The target is bacterial ribonuclease HII: MKHRYVVGIDEVGRGPIAGPVSVCAVLIPRNLGRKDFRGVRDSKKLSSKKREEWFLYMKDKKEKGRLNYAVASVGPKKIDDIGISKSIRLATKRAIDRLGVRPEECKVLLDGGLSAPSKFKDQKTIIKGEDKEFSIALASVIAKVTRDKKMRRLSGVYPHYLFEEHKGYGTFKHYQIIRKKGMCEIHRRSFIHL

The starting design is a 94-residue minibinder: MEEDLVDLFEYIFGLLNEHEDNIETQKKVMEAFFGDLEEDQGIKVGKKGQKATEKKFISMNKKERKEFLDELVESGEIEKYVEKLGQTAKEEEQ

Predicted complex (target, then binder):
Amino acid sequence: MKHRYVVGIDEVGRGPIAGPVSVCAVLIPRNLGRKDFRGVRDSKKLSSKKREEWFLYMKDKKEKGRLNYAVASVGPKKIDDIGISKSIRLATKRAIDRLGVRPEECKVLLDGGLSAPSKFKDQKTIIKGEDKEFSIALASVIAKVTRDKKMRRLSGVYPHYLFEEHKGYGTFKHYQIIRKKGMCEIHRRSFIHL
Amino acid sequence: MEEDLVDLFEYIFGLLNEHEDNIETQKKVMEAFFGDLEEDQGIKVGKKGQKATEKKFISMNKKERKEFLDELVESGEIEKYVEKLGQTAKEEEQ
Repeated sequence: MKHRYVVGIDEVGRGPIAGPVSVCAVLIPRNLGRKDFRGVRDSKKLSSKKREEWFLYMKDKKEKGRLNYAVASVGPKKIDDIGISKSIRLATKRAIDRLGVRPEECKVLLDGGLSAPSKFKDQKTIIKGEDKEFSIALASVIAKVTRDKKMRRLSGVYPHYLFEEHKGYGTFKHYQIIRKKGMCEIHRRSFIHL
Repeated sequence: MEEDLVDLFEYIFGLLNEHEDNIETQKKVMEAFFGDLEEDQGIKVGKKGQKATEKKFISMNKKERKEFLDELVESGEIEKYVEKLGQTAKEEEQ
């Protein structure tokens, strides 16, 4: 009874050479548990169809007030200005703050090398946390679906870079396009070495 | 929230400025703006609000966009402006 909530946090988009990095924070009240989220796994281990199903499930529960989540994104220009590590810290702070949860009421579970602001005294960073904790797995799914939507919309602005396929990652095909056409405004110039 | 919104407006206006000669691309930039508002700020803009905002932002030139954002920041009104856009969706749901 010490904590009323669990907060799960994960990021998507650390590695891409274009587009934003996105962080999701999911707020799960203690009356919901593993059985309410049976089958959720890390976003990379789910089909895109399954990720969308989980996203819609979470959106419905949020709309009904049964849980909350927030996504924060930091764009490529800011990433170039302050670096990827500070950008992820900024997005993490923005995401968890938007939940409106009091720090003393929650335990925060974070993936990999992430950390929440120090006012969240009960926080634990878990290597491969998206495989071990359903709250982190949910955060990974929401962040992935959200970032993929952002990249799909940007493919409409920049149709020749195939952002809808590689999602801004530095694939062989993505670099070939950059060599032929140059970078566009959403490329992370600091990540790109030709 | 205010710093988030400044970042978003600077980003979106930068893209609109880059595509001054291509209204169809500018409309796609506006789709990205409304998507980012909903996903990152929780602010859903209704269909009428989107059309009005799109027309307004696309009709501005680079100088007007800078002045518009500078005025919102200086007045402290940027959060209020964006919240007002979100009100259109709630009214349409009524």

The binder meets the target with its first two helices. Binder D4 and D7 in helix 1, and D36, E39 and D40 in helix 2, form salt bridges with a basic patch made of target K78, R94, R98, K150 and R153. Binder T25, K28 and V29 rest on target G156 and V157, while binder Y11 and E18 lie against target Y158, E185 and I186.

Every structure and binding outcome here is a computational prediction, not an experimental measurement. Each mutant is built on and compared with the reference, meaning the best design so far.

## Mutant 1

E39D + D40N is strongly disfavored by the calculation. Both binder positions lose their salt bridges to target K150, the shorter D39 leaves target T146, and binder D7 loses target K78. Removing a negative charge beside a lysine is a plausible cost, though the two replacements are not separated.

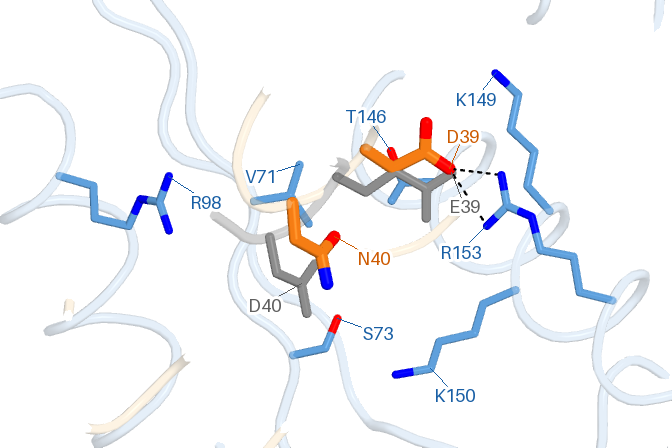
E39D + D40N near target R98, T146, K150 and R153, with old side chains gray, new ones orange and target residues blue. These views use one predicted model apiece and draw its polar contacts as dashes; only those that persist from model to model count as bonds in the text.

## Mutant 2

For V29F + E39Y, computed binding goes down sharply. In the reference, binder V29 touches target V157, and binder E39 pairs with target K150 and R153. The mutant cannot be placed reliably, so added bulk and lost charge are only suspected causes.

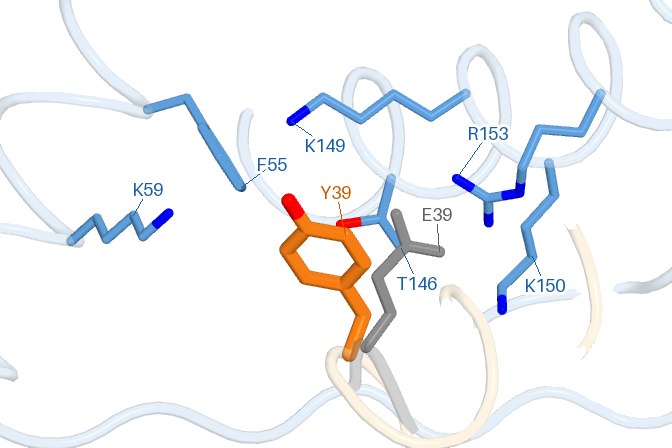
E39Y laid onto the reference pose, near target T146, K150 and R153.

## Mutant 3

D7R + D40P has a large negative predicted effect. The binder shifts to another pose, and its bridges from these positions to target K78, R94 and K150 disappear. Binder R7 only grazes target H193, and binder P40 finds no lasting partner. Arginine may be repelled by the basic patch, and proline may distort helix 2.

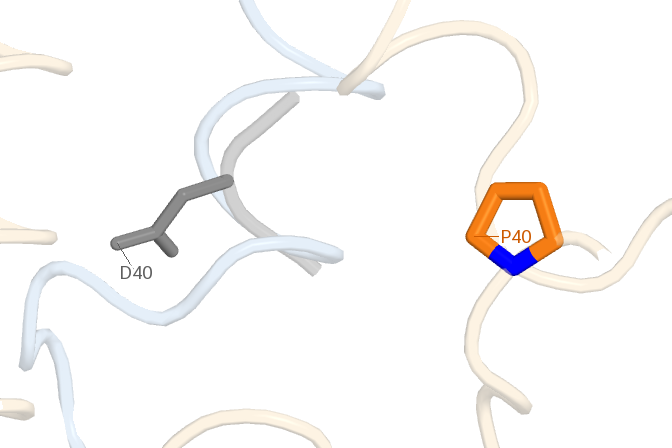
D40P, with the reference binder laid onto the mutant's pose.

## Mutant 4

The calculation heavily disfavors L15E + D40L, and no dependable pose emerges. Leucine cannot replace the bridge from binder D40 to target K150. Binder L15 lies close to target E185, where another glutamate could be repelled.

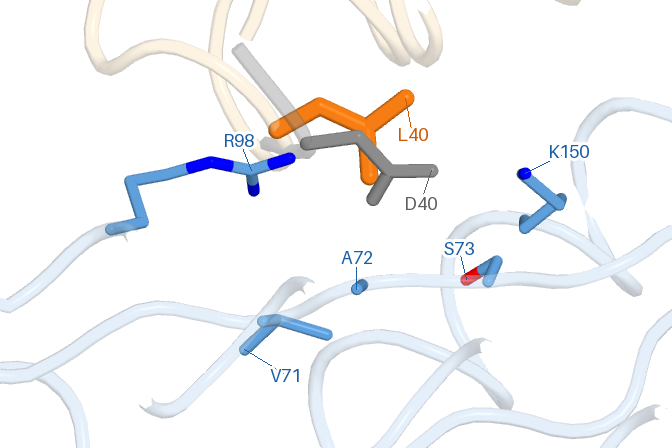
D40L near target S73, R98 and K150.

## Mutant 5

With E39D + G86A, computed binding goes down. Binder D39 keeps target T146 and R153 but trades K150 for K149. The hydrogen bond to target Y158 passes from binder E18 to H19. Binder position 86 has no stable target contact before or after, and the contacts do not clearly explain the decline.

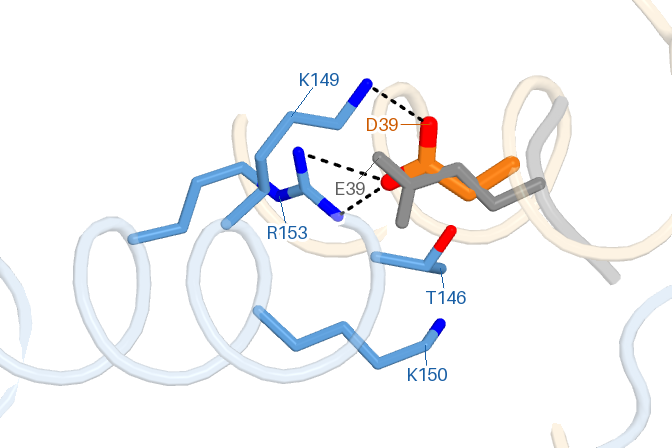
E39D beside target T146, K149, K150 and R153.

## Mutant 6

E39D + Q41F is favored by the calculation and becomes the reference. Binder D39 now bridges target K149 as well as K150 and R153. Binder F41 lies against target R98, which Q41 hardly reaches, and aromatic rings suit arginine's broad surface. Since E39D also appears in two disfavored mutants, F41 is the likelier contributor, but neither replacement is tested alone.

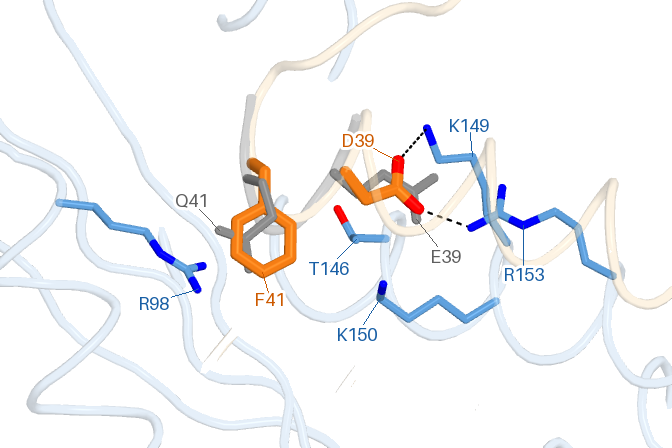
E39D + Q41F with target R98, K149, K150 and R153.

## Mutant 7

The predicted effect of K28E + D39N is strongly negative, with no trustworthy pose. Asparagine keeps the size of binder D39 but lacks the charge that pairs with target K149, K150 and R153. Replacing binder K28 may also disturb its fit against target G156 and V157.

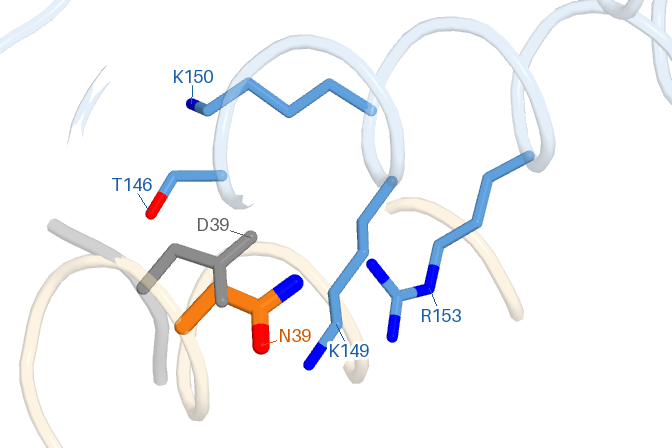
D39N near target T146, K149, K150 and R153.

## Mutant 8

D7S + D36S sends computed binding far down. Binder position 7 loses its bridges to target K78 and R94, and position 36 exchanges bridges to target K150 and R153 for a hydrogen bond to K150. Binder D39 also loses target T146 and K150. Polarity without charge seems insufficient here.

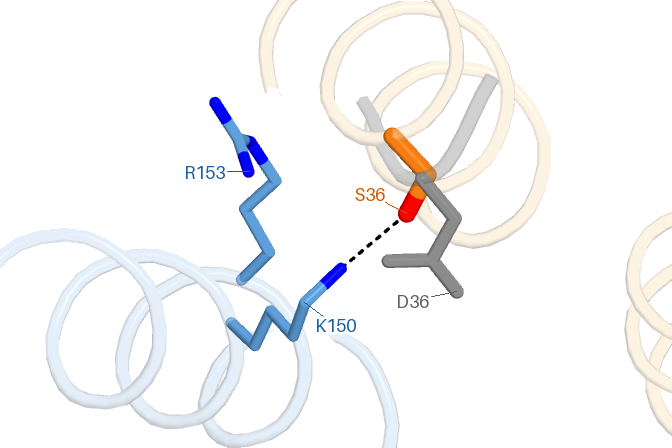
D36S beside target K150 and R153.

## Mutant 9

E3Q + D7E leaves computed binding about level, so the reference stays. Binder E7 preserves the bridges to target K78 and R94, suggesting that either acid fits. Binder position 3 only brushes target R94 in both forms, and a new bridge from binder E38 to target K59 brings no evident net gain.

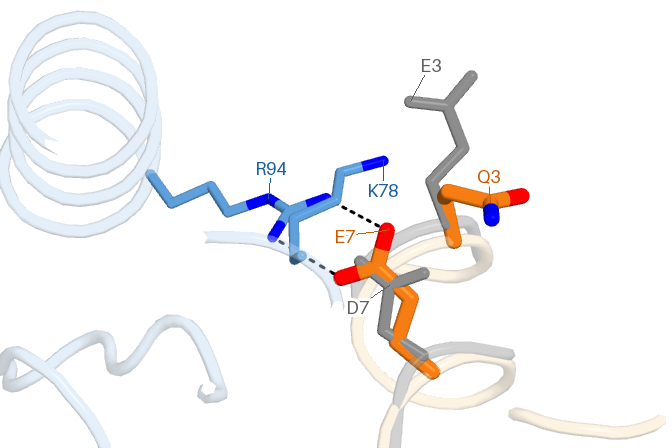
E3Q + D7E with target K78 and R94.

## Mutant 10

For D7E + D40E, the predicted effect is roughly neutral, and neither replacement is kept. Both binder positions retain their salt bridges. The longer E40 adds packing against target V71, A72 and S73, but binder D39 loses target T146 and K150, perhaps cancelling the gain.

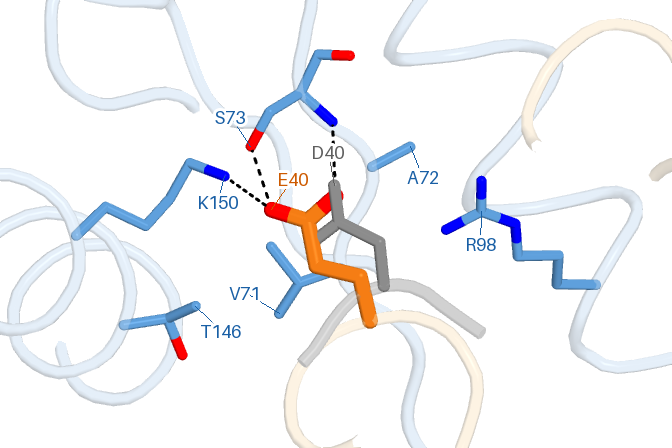
D40E near target V71, A72, S73, R98 and K150.

## Mutant 11

L15Y + G35E is strongly disfavored by the calculation, which finds no reliable placement. In the reference, binder L15 rests on target E185, and binder G35 just reaches target R153. Larger side chains might crowd these spots, but there are no new contacts to confirm it.

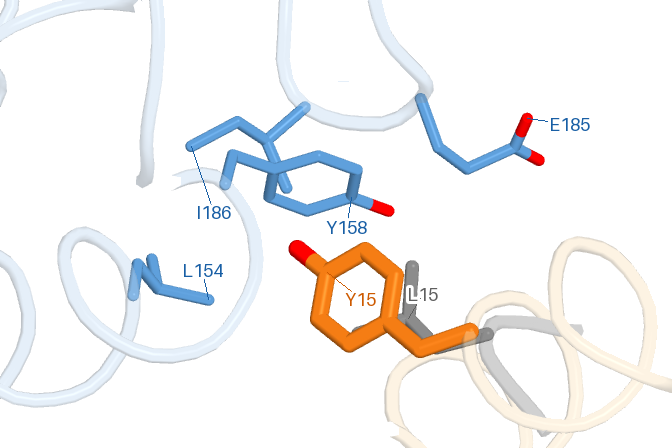
L15Y near target L154, Y158, E185 and I186.

## Mutant 12

With H19Y + D36I, computed binding goes down steeply, and the pose is uncertain. Isoleucine cannot form the bridges from binder D36 to target K150 and R153, a likely cost. Binder H19 only skims target V157 and Y158, and the tyrosine's share is unknown.

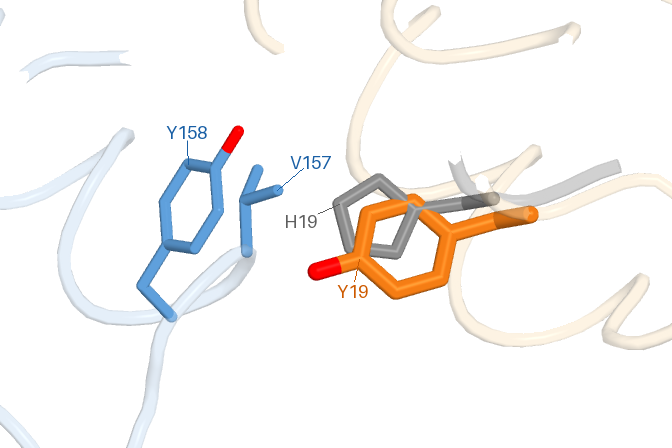
H19Y beside target V157 and Y158.

## Mutant 13

G35A + F41L has a negative predicted effect. Binder A35 gains packing on target R153, but binder L41 largely loses the contact that phenylalanine makes with target R98. Bridges from binder D36 to target R153 and from binder D39 to target K149 also break. New hydrogen bonds to the target backbone at G156 and E185 apparently fail to compensate.

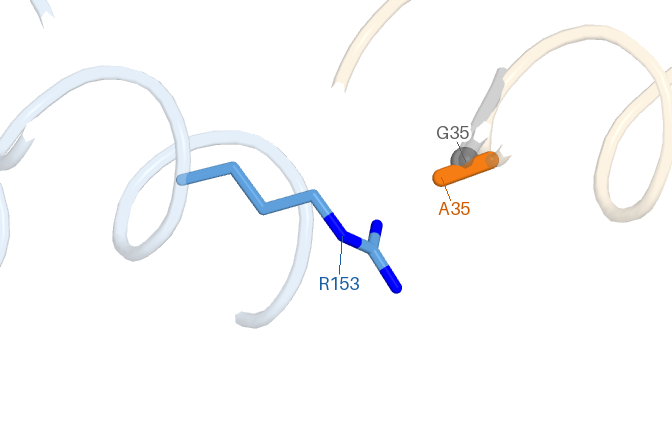
G35A next to target R153.

## Mutant 14

T25N + D39T is disfavored by the calculation. Binder T39 still touches target T146, but a hydrogen bond to K150 replaces its salt bridges. Binder N25 loosens the contact with target V157. Binder Y11 loses target I186, and binder D36 its bridge to target R153. Lost charge and lost packing may both contribute.

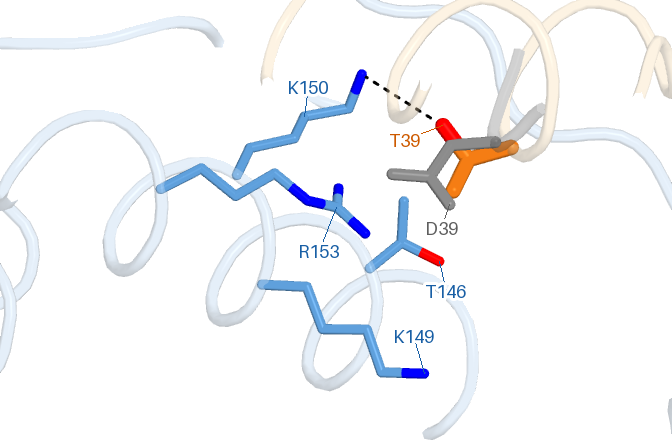
D39T with target T146, K149, K150 and R153.

## Mutant 15

With T25V + K28N, the predicted effect is negative. Binder V25 stays against target V157, whereas binder N28 loses V157 and hydrogen-bonds to the backbone of target G156. Lysine's long hydrocarbon stem may cover this surface better. An added bridge from binder E38 to target K59 does not rescue the mutant.

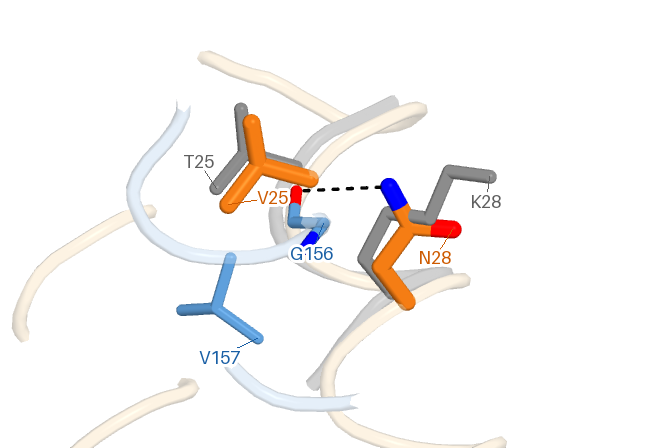
T25V + K28N beside target G156 and V157.

## Mutant 16

E31H + D36K takes computed binding far down and yields no convincing pose. Binder E31 makes only marginal contact with target R153, but binder D36 pairs with both K150 and R153. Lysine there probably turns attraction into repulsion.

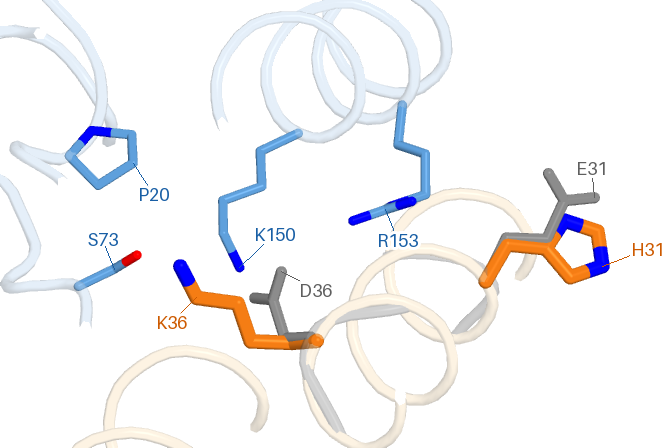
E31H + D36K laid onto the reference pose, near target K150 and R153.

## Mutant 17

For E18G + A32V, computed binding goes up, and this mutant becomes the reference. Binder A32 scarcely reaches target R153, while the larger valine fits against both R153 and L154. Binder G18 gives up a hydrogen bond to target Y158 and contact with E185, but also removes a negative charge beside that acid. Better packing, less repulsion or both could explain the gain.

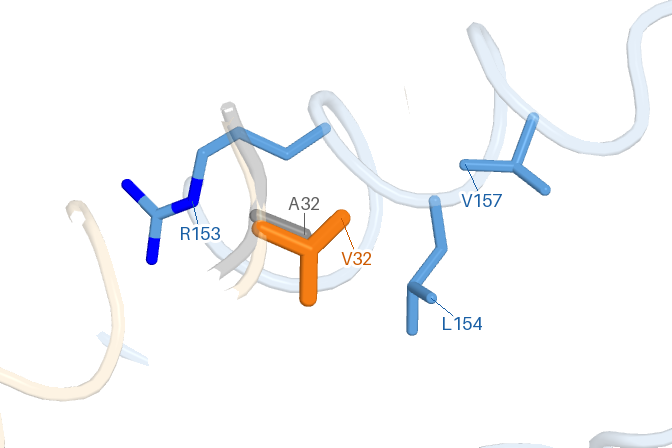
A32V near target R153, L154 and V157.

## Mutant 18

D7F + D40S is heavily disfavored by the calculation. Binder F7 rests on target L90 and R94 instead of bridging K78 and R94. Binder S40 keeps its backbone hydrogen bond to target R98 but loses S73 and K150, and binder D39 loses target T146 and K150. The new packing seems a poor exchange for the charge pairs.

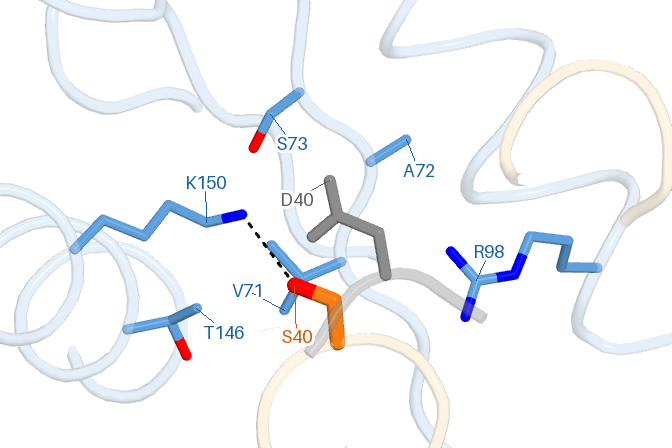
D40S near target S73, R98 and K150.

## The final design

Mutant 17 is the best overall. It carries E18G + A32V + E39D + Q41F, and its computed binding is far above that of the starting design.

Its sequence is: MEEDLVDLFEYIFGLLNGHEDNIETQKKVMEVFFGDLEDDFGIKVGKKGQKATEKKFISMNKKERKEFLDELVESGEIEKYVEKLGQTAKEEEQ

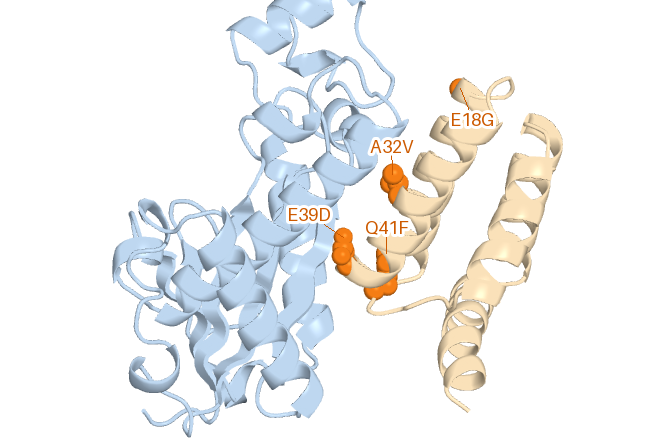
The final complex, with the target pale blue, the binder pale orange and side chains that differ from the start as orange spheres.

The predictions favor acidic binder side chains facing this target's basic patch. Binder D4 and D7 together engage target K78, R94 and R98, while binder D36, D39 and D40 gather around target K149, K150 and R153. Glutamate appears acceptable at binder positions 7 and 40, and D4 is untested.

Around these charges, the predictions favor close packing: an aromatic ring at binder position 41 against target R98, valine at binder position 32 against target R153 and L154, and binder T25, K28 and V29 over target V157. The best design also has no acid at binder position 18, near target E185. These preferences are inferred from paired replacements.

The main thing to avoid is neutralizing or reversing the charge at binder position 7, 36, 39 or 40. Every mutant that does so is disfavored by the calculation, even when it gains a hydrogen bond or new packing.